Scientist: One target arginine meets two acidic side chains and a tyrosine of the starting nanobody. It belongs to N-(5'-phosphoribosyl)anthranilate isomerase from Planctomycetota.

Target: MFRVKICGVRLKSDVEAVGQSGADAIGLNFFPPSIRYVDPAEAATRELSELARSLGLIRIGVFVNETPLKIAEVVANVGLDAVQLHGDETIESAAGVSGRKLRAIKLPTGTLSVTQIDAACRPWIDAGYHVLFDADAGAAHGGSGKTLDWPSIASWAARSPSASWTLAGGLTPDNVSEAIRASSAQSVDTASGVESPKGTKSTDLIRRFSRVMRAWPGSTHGK

Starting nanobody: QVQLVESGGGMVQPGGSLRLSCAASGFTFNTRYMSWVRRAPGKGPEWVSDIILVVGTIYYADSVKGRFTISRDNAKNTLYLQMNSLKPEDTALYYCVKEYREHIDVLESWGQGTQVTVSS

Backbone model:
């Protein structure tokens, strides 16, 4: 399992910043409506992937409701180590996707139960997916918290010790230490939390995010 | 088999110096970075310094900046930690750690540790 993923990278300088931060993985976003979109057909996108590979970074492609055939095409042409399904995919629609797979599980912000968390993710875990818990804040606003119920995720994780999972949803350099403590996460993901302004990665925020994870007392790096 | 062997620990007076070595054998593919980690009595692990091998970027904990220097000798497959201006709070068991990937998993290998004791 990777420990730190920086999602939505678009520039060579973003990939270089991630490689120097001690983070493990990048996300390349192949969903055209996203402000973080990179076109899989462009030579520049293959160059990002090759740079990431040369830096020893894990390359994860992010797809939203894409066909298994097109996903396989992008994996081969861009060079990806895994795929992340971030749309409305079902076990059935995803059945043709091969290789290492992550499934984004969109959870509401606010209070959760262990039953809600398990119901959302269990079919995917039983199908062998690595699950990524993401916040579904509804975008509009009403936007209170914007982060997940980390203690309830910890309670769920204690009952699912063999599950492979990543914590996401509004993680920043300022909150990731508490998020790990409260959720027991061993793997974290951020996209906008290391951007200034949104859509533009900040080298300083990437470094701070990744180094907070490593400097955390009680990290899984210990003996 | 033992993959990482630390040496160079011992007892020194405050203000003294030590140089730790980590001999790595059977280096596995895809080693991304190496670290020095210390565990003081009754405390959790502290990441003292990292080096990202491909890019050469080095990090230090604030508690050791300016006093400790991480380095490596690729020909000897050896990692070093030069420790100067040692303080009693530097007393700890010091581990060499390598991190590498296997597919999408990040894996660790730890040495057995070398004891550093700083006392009058």
């Amino acid at each position: 399992m990777f420990r730190v993923k920086i999602c939505g990278v678009r520039l060579k300088s973003d990939v270089e910043a991630v490689g120097q931060s001690g983070a493990d993985a990048i996300g390349l976003n192949f969903f055209p409506p996203s402000i973080r979109y990179v076109d899989p057909a462009e030579a520049a996108t293959r160059e990002l992937s090759e740079l990431a590979r040369s830096l020893g970074l894990i390359r994860i492609g992010v797809f939203v409701n894409e066909t298994p055939l097109k996903i396989a095409e992008v994996v081969a042409n861009v060079g990806l180590d895994a795929v992340q399904l971030h749309g409305d995919e079902t076990i059935e629609s995803a059945a043709g996707v091969s290789g290492r797979k992550l499934r984004a599980i969109k959870l509401p912000t606010g209070t959760l139960s262990v039953t809600q968390i398990d119901a959302a993710c269990r079919p995917w875990i039983d199908a062998g997916y690595h699950v990524l818990f993401d916040a579904d804040a509804g975008a509009a606003h009403g936007g209170s918290g914007k982060t997940l119920d980390w203690p309830s995720i910890a309670s769920w994780a204690a009952r699912s010790p063999s599950a492979s999972w990543t914590l996401a949803g509004g993680l920043t350099p300022d909150n990731v230490s508490e998020a790990i403590r409260a959720s027991s996460a061993q793997s974290v993901d951020t996209a906008s939390g290391v951007e200034s302004p949104k859509g533009t990665k900040s080298t300083d925020l990437i470094r701070r995010f990744s180094r907070v994870m490593r400097a955390w007392p009680g990290s899984t790096h210990g003996k | 088999q033992v993959q990482l062997v630390e040496s160079g620990g011992g007892m020194v007076q405050p203000g003294g110096s030590l140089r730790l070595s980590c001999a790595a054998s059977g280096f596995t593919f895809n080693t991304r970075y190496m670290s020095w980690v210390r565990r003081a009595p009754g405390k959790g692990p502290e990441w003292v310094s990292d080096i990202i091998l491909v890019v050469g970027t080095i990090y230090y904990a604030d508690s050791v900046k300016g006093r400790f220097t991480i380095s490596r000798d690729n020909a000897k497959n050896t990692l070093y930690l030069q420790m100067n201006s040692l303080k009693p709070e530097d007393t700890a068991l010091y581990y060499c750690v390598k991190e590498y990937r296997e597919h999408i998993d990040v894996l660790e290998s730890w040495g057995q540790g070398t004891q550093v004791t700083v006392s009058s």

Colleague: That is the target's Arg214, numbering each chain sequentially. All structures and binding effects here are computed, not measured.

Scientist: Round one changes binder Val55 to Thr in CDR2 and His103 to Gly in CDR3. The valine grazes target Gly19, Gln20 and Leu55; the histidine rests against target Arg100. Upgrade or downgrade?

Colleague: A predicted upgrade, and this becomes the current lead. Thr55 settles against target Gln20, Gly103 skims target Ile58, and binder Trp47 reaches target Ala215. Neither mutation can be credited alone.

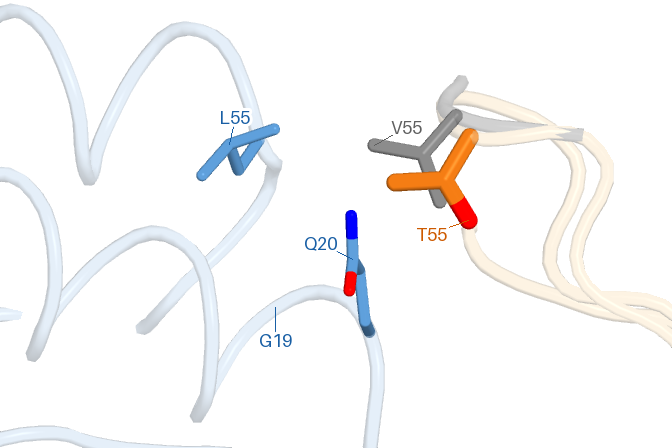
Val55 to Thr, old side chain gray and new orange, with target Gly19, Gln20 and Leu55 in blue. These views use one predicted model apiece and draw its polar contacts as dashes; the text follows the consensus of the predictions, so the two can differ.

Scientist: In CDR3, Arg101 hydrogen-bonds to the target's Leu57 backbone, lies against Ile58 and forms a salt bridge with Asp81. What does Arg101 to Gln do to engagement?

Colleague: It is predicted to weaken greatly, with no reliable pose. Shorter and neutral, glutamine cannot keep that salt bridge, a likely cause.

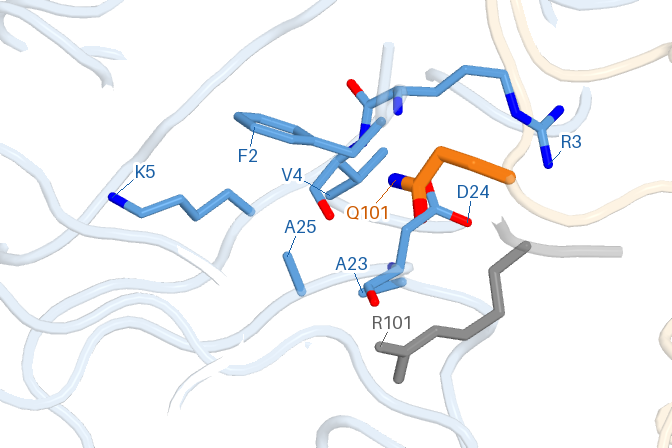
Arg101 to Gln, overlaid on the earlier pose, with target Phe2, Arg3 and Asp24.

Scientist: In CDR1, Arg32 hydrogen-bonds to the target backbone at Gly19, Ala23 and Leu55, and touches Gly56. Does Arg32 to Leu make a stronger binder?

Colleague: No, it is modelled as far weaker, without a dependable placement. Leucine's side chain donates no hydrogen bonds, so an anchor is probably lost.

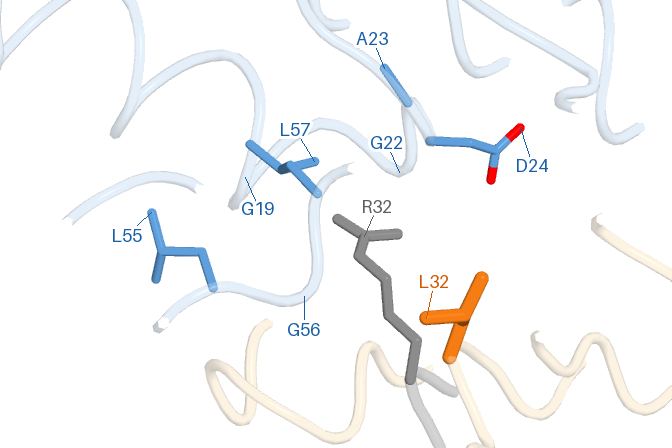
Arg32 to Leu, with target Gly19, Ala23 and Leu55.

Scientist: Val97, at the base of CDR3, has no consistent target contact. Which binds more tightly, Val97 to His or the current lead?

Colleague: The lead, by a wide predicted margin; the variant's pose is uncertain. Contacts don't explain this, though valine may support the loop.

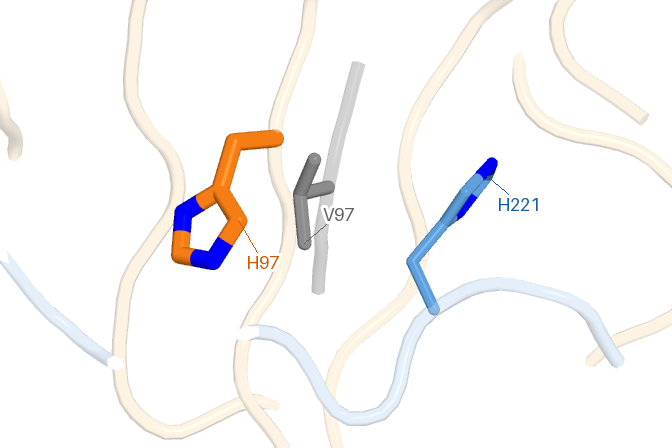
Val97 to His, with target His221.

Scientist: Binder Thr55 rests on target Gln20. Does Thr55 to Asn improve, impair or maintain binding?

Colleague: It is expected to impair it badly. Asparagine only brushes target Gly19 and Gln20, and binder Arg32 loses its bond to Gly19. Threonine's branched shape may fit better.

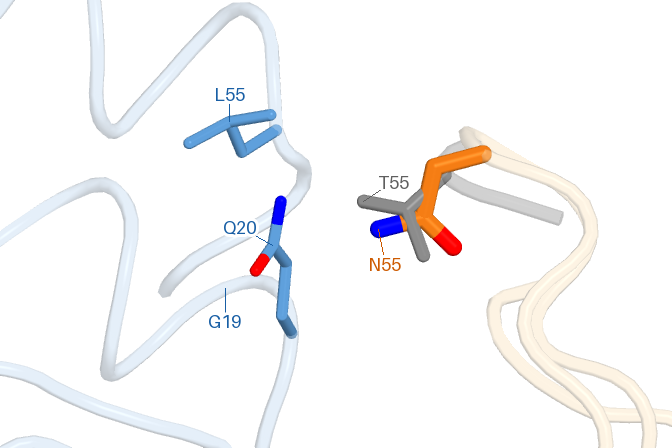
Thr55 to Asn, with target Gly19, Gln20 and Leu55.

Scientist: Binder Gly103 just skims target Ile58. Is Gly103 to Leu an upgrade or a downgrade?

Colleague: A large predicted downgrade. Leucine hardly engages target Ile58 and Arg100, while binder Arg101 loses its bonds to target Leu57 and Asp81. Glycine's smallness or flexibility may let the loop position that arginine.

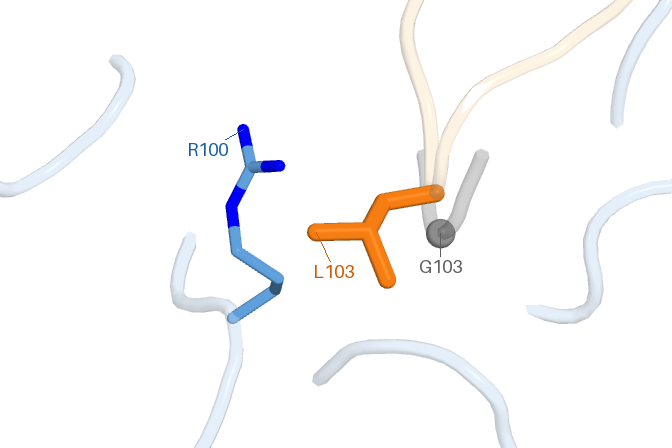
Gly103 to Leu, with target Arg100.

Scientist: Back to binder Val97, which lacks a steady target partner. How would Val97 to Asn affect engagement?

Colleague: Expect much weaker engagement, with no convincing pose. Both polar replacements fare poorly, suggesting that the nanobody's own structure needs this hydrophobic residue.

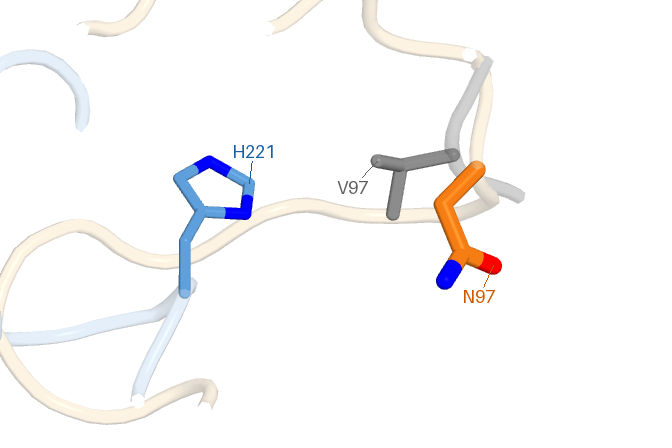
Val97 to Asn, overlaid on the earlier pose, with target His221.

Scientist: Binder Arg101 to His replaces the partner of target Leu57, Ile58 and Asp81. Is that stronger than the current lead?

Colleague: No, far weaker in the predictions, and its placement is unresolved. Histidine, mostly neutral, probably lacks the reach and charge for Asp81.

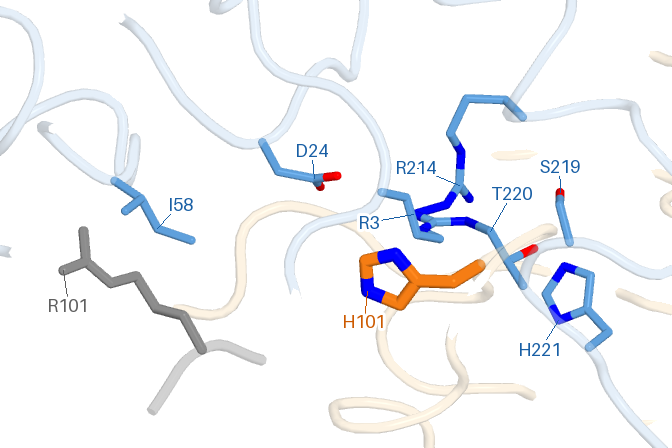
Arg101 to His, overlaid on the earlier pose, with target Arg3, Asp24 and Ile58.

Scientist: With those same contacts at stake, compare Arg101 to Tyr with the lead. Which binds more tightly?

Colleague: The lead is predicted to, by far. No trustworthy pose emerges. Tyrosine's length and hydroxyl apparently cannot replace a positive charge.

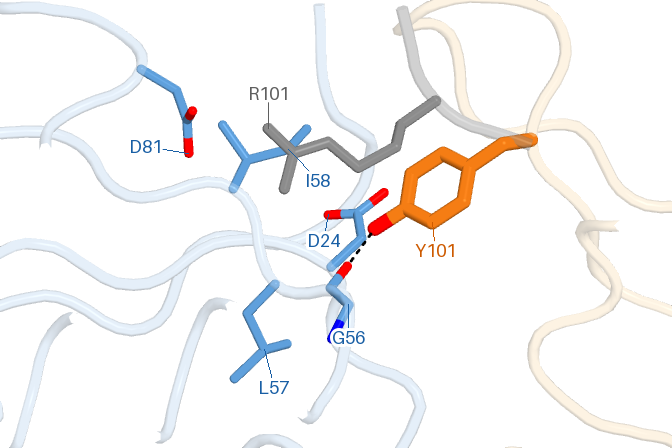
Arg101 to Tyr, with target Leu57, Ile58 and Asp81.

Scientist: In CDR3, Glu108 leans on target Thr220. Does Glu108 to Asn improve, impair or maintain binding?

Colleague: It roughly maintains predicted binding, so the lead stays. Asparagine grazes target Gly218 and Ser219. Binder Glu99 loses its salt bridge to target Arg3 while binder Ile104 gains contact with target Asp81, perhaps an even trade.

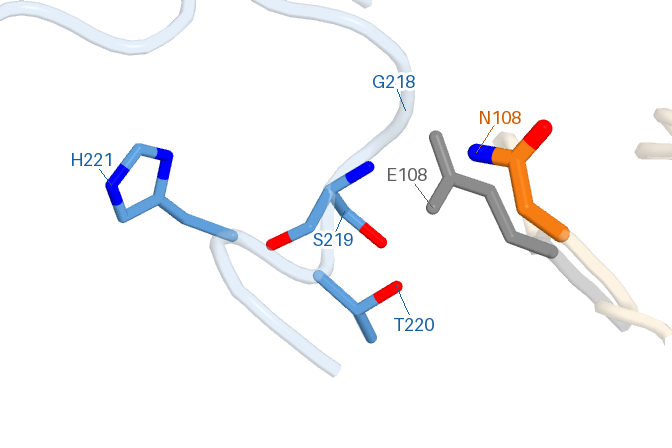
Glu108 to Asn, with target Gly218, Ser219 and Thr220.

Scientist: In CDR3, Asp105 touches target Met1, hydrogen-bonds to its backbone and pairs with target Arg100. Is Asp105 to Leu an upgrade or a downgrade?

Colleague: A steep computed downgrade, leaving no reliable pose. Leucine is similarly shaped, so the missing carboxylate is the likely cause.

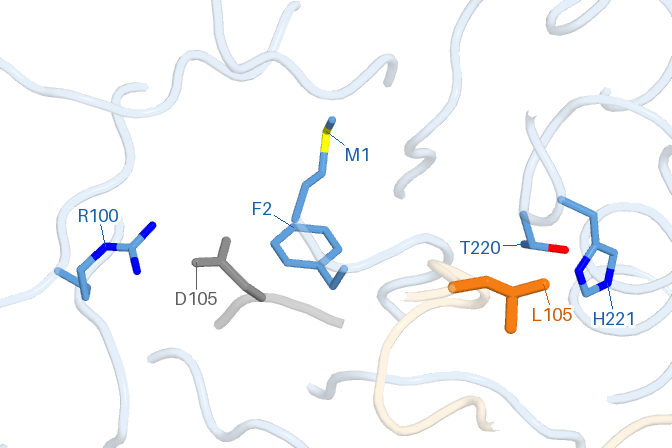
Asp105 to Leu, overlaid on the earlier pose, with target Met1 and Arg100.

Scientist: What happens to engagement with binder Arg101 to Phe, given the arginine's hold on target Leu57, Ile58 and Asp81?

Colleague: Predicted engagement falls sharply. The pose shifts, and the ring lies against target Asp24 and Ile58 without arginine's polar bonds. Packing alone seems insufficient here.

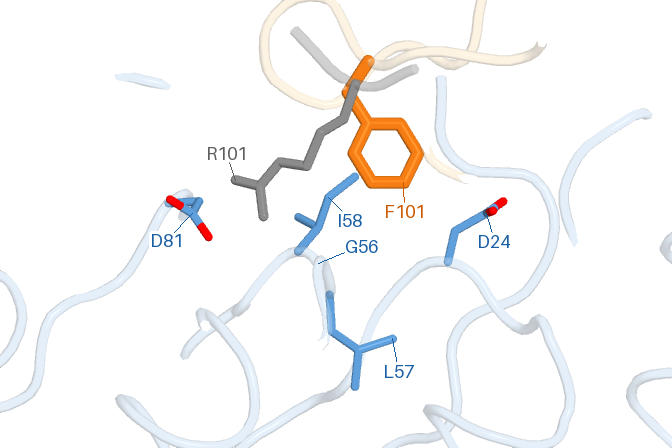
Arg101 to Phe, with target Asp24, Ile58 and Asp81.

Scientist: Binder Arg32 to Tyr replaces the side chain bonded to target Gly19, Ala23 and Leu55. Is that a stronger binder?

Colleague: No, it is computed to be much weaker. Tyrosine contacts target Leu55 and Gly56 but makes none of those bonds, and binder Asp50 loses its salt bridge to target Arg214. As with leucine, the missing backbone bonds probably matter.

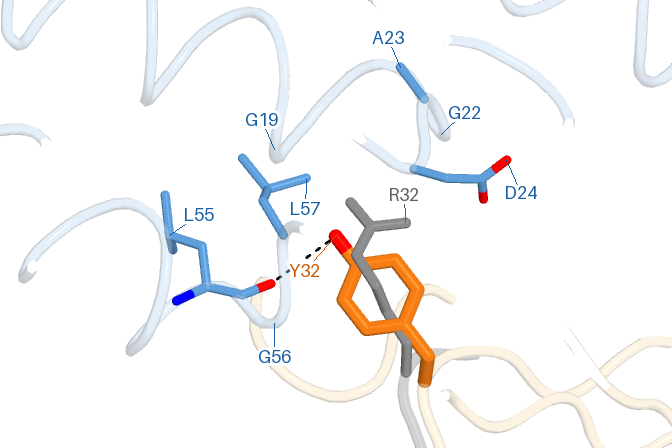
Arg32 to Tyr, with target Gly19, Ala23, Leu55 and Gly56.

Scientist: Binder Glu108 still rests on target Thr220. Which binds more tightly, Glu108 to Ala or the current lead?

Colleague: The variant is predicted to, and it becomes the lead. Alanine lightly touches target His221, and binder Glu99 no longer sits close to the like-charged target Asp24. Reduced repulsion may help, but asparagine also removes position 108's charge without benefit, so small size may count.

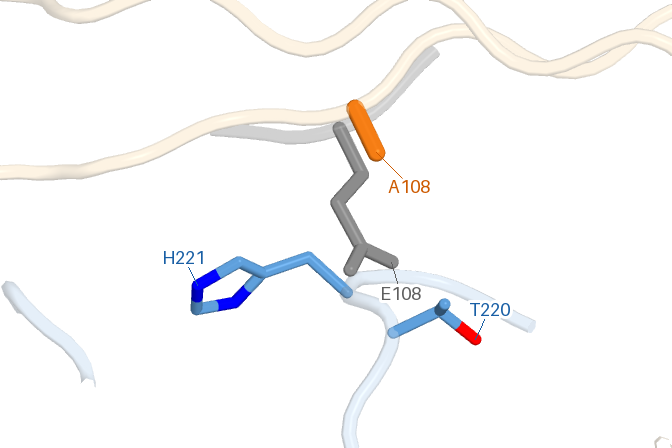
Glu108 to Ala, with target Thr220 and His221.

Scientist: This round pairs binder Ile52 to Met, in CDR2, with Gly103 to Val. The isoleucine sits against target Gln20 and Gly22; the glycine grazes target Ile58. Is binding improved, impaired or maintained?

Colleague: Severely impaired, the predictions suggest, with no settled placement. Valine may disturb CDR3 as leucine seems to, but methionine's share cannot be separated.

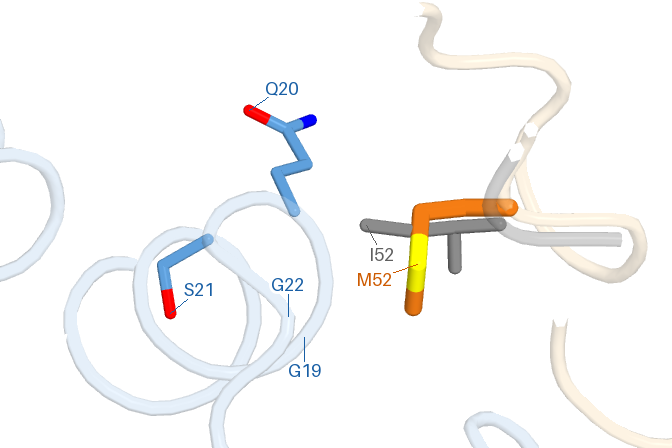
Ile52 to Met, overlaid on the earlier pose, with target Gln20 and Gly22.

Scientist: Now take binder Tyr33 to His with Asp105 to Leu. This CDR1 tyrosine hydrogen-bonds to the target's Asp24 and its Gly22 and Ala23 backbone, and contacts Gly22 and Arg214. The aspartate holds target Met1 and Arg100. Upgrade or downgrade?

Colleague: A major predicted downgrade, with no dependable pose. Asp105 to Leu does that alone, so this says little about histidine.

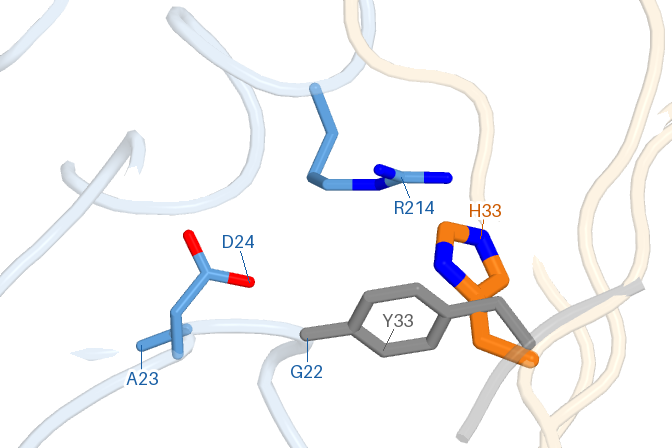
Tyr33 to His, overlaid on the earlier pose, with target Gly22, Asp24 and Arg214.

Scientist: And binder Tyr33 to Ile alone, starting from those same tyrosine contacts? What follows for engagement?

Colleague: Stronger predicted engagement, making it the lead. Isoleucine keeps the packing against target Gly22 and Arg214 without the hydrogen bonds. Binder Arg32 loses a bond to the target's Gly56 backbone, and binder Glu99 nears target Asp24 again. These contacts don't explain the gain; a compact hydrophobic side chain may simply fit better.

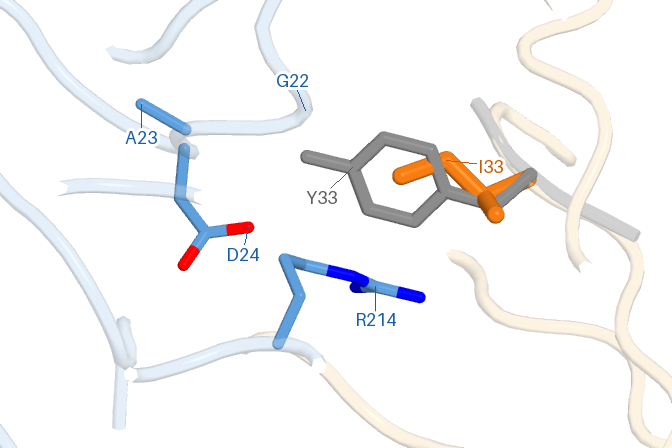
Tyr33 to Ile, with target Gly22, Asp24 and Arg214.

Scientist: Which design is best overall?

Colleague: The one carrying Tyr33 to Ile, Val55 to Thr, His103 to Gly and Glu108 to Ala. It is predicted to bind far better than the start, with a confidently modelled interface.

Its sequence: QVQLVESGGGMVQPGGSLRLSCAASGFTFNTRIMSWVRRAPGKGPEWVSDIILVTGTIYYADSVKGRFTISRDNAKNTLYLQMNSLKPEDTALYYCVKEYREGIDVLASWGQGTQVTVSS

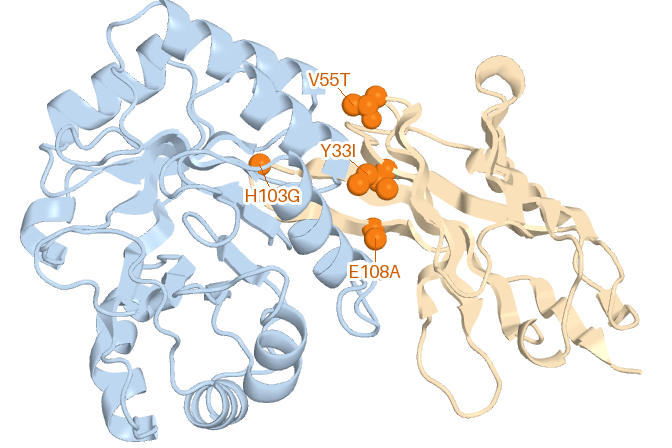
The final complex, target pale blue and binder pale orange, with changed side chains as orange spheres.

Scientist: So what does this target want from a binder?

Colleague: The predictions favor polar anchors: Arg32 for the target backbone at Gly19, Ala23 and Leu55, Arg101 for target Leu57 and Asp81, and Asp105 for target Met1 and Arg100. Binder Asp50 and Glu99 pair with target Arg214, though no round changes them.

Around those anchors, they favor a binder with hydrophobic Ile33 and Val97, branched Thr55, and small Gly103 and Ala108. They argue against swapping the anchors for neutral or aromatic side chains, putting asparagine at 55, making 97 polar, or adding bulk at 103.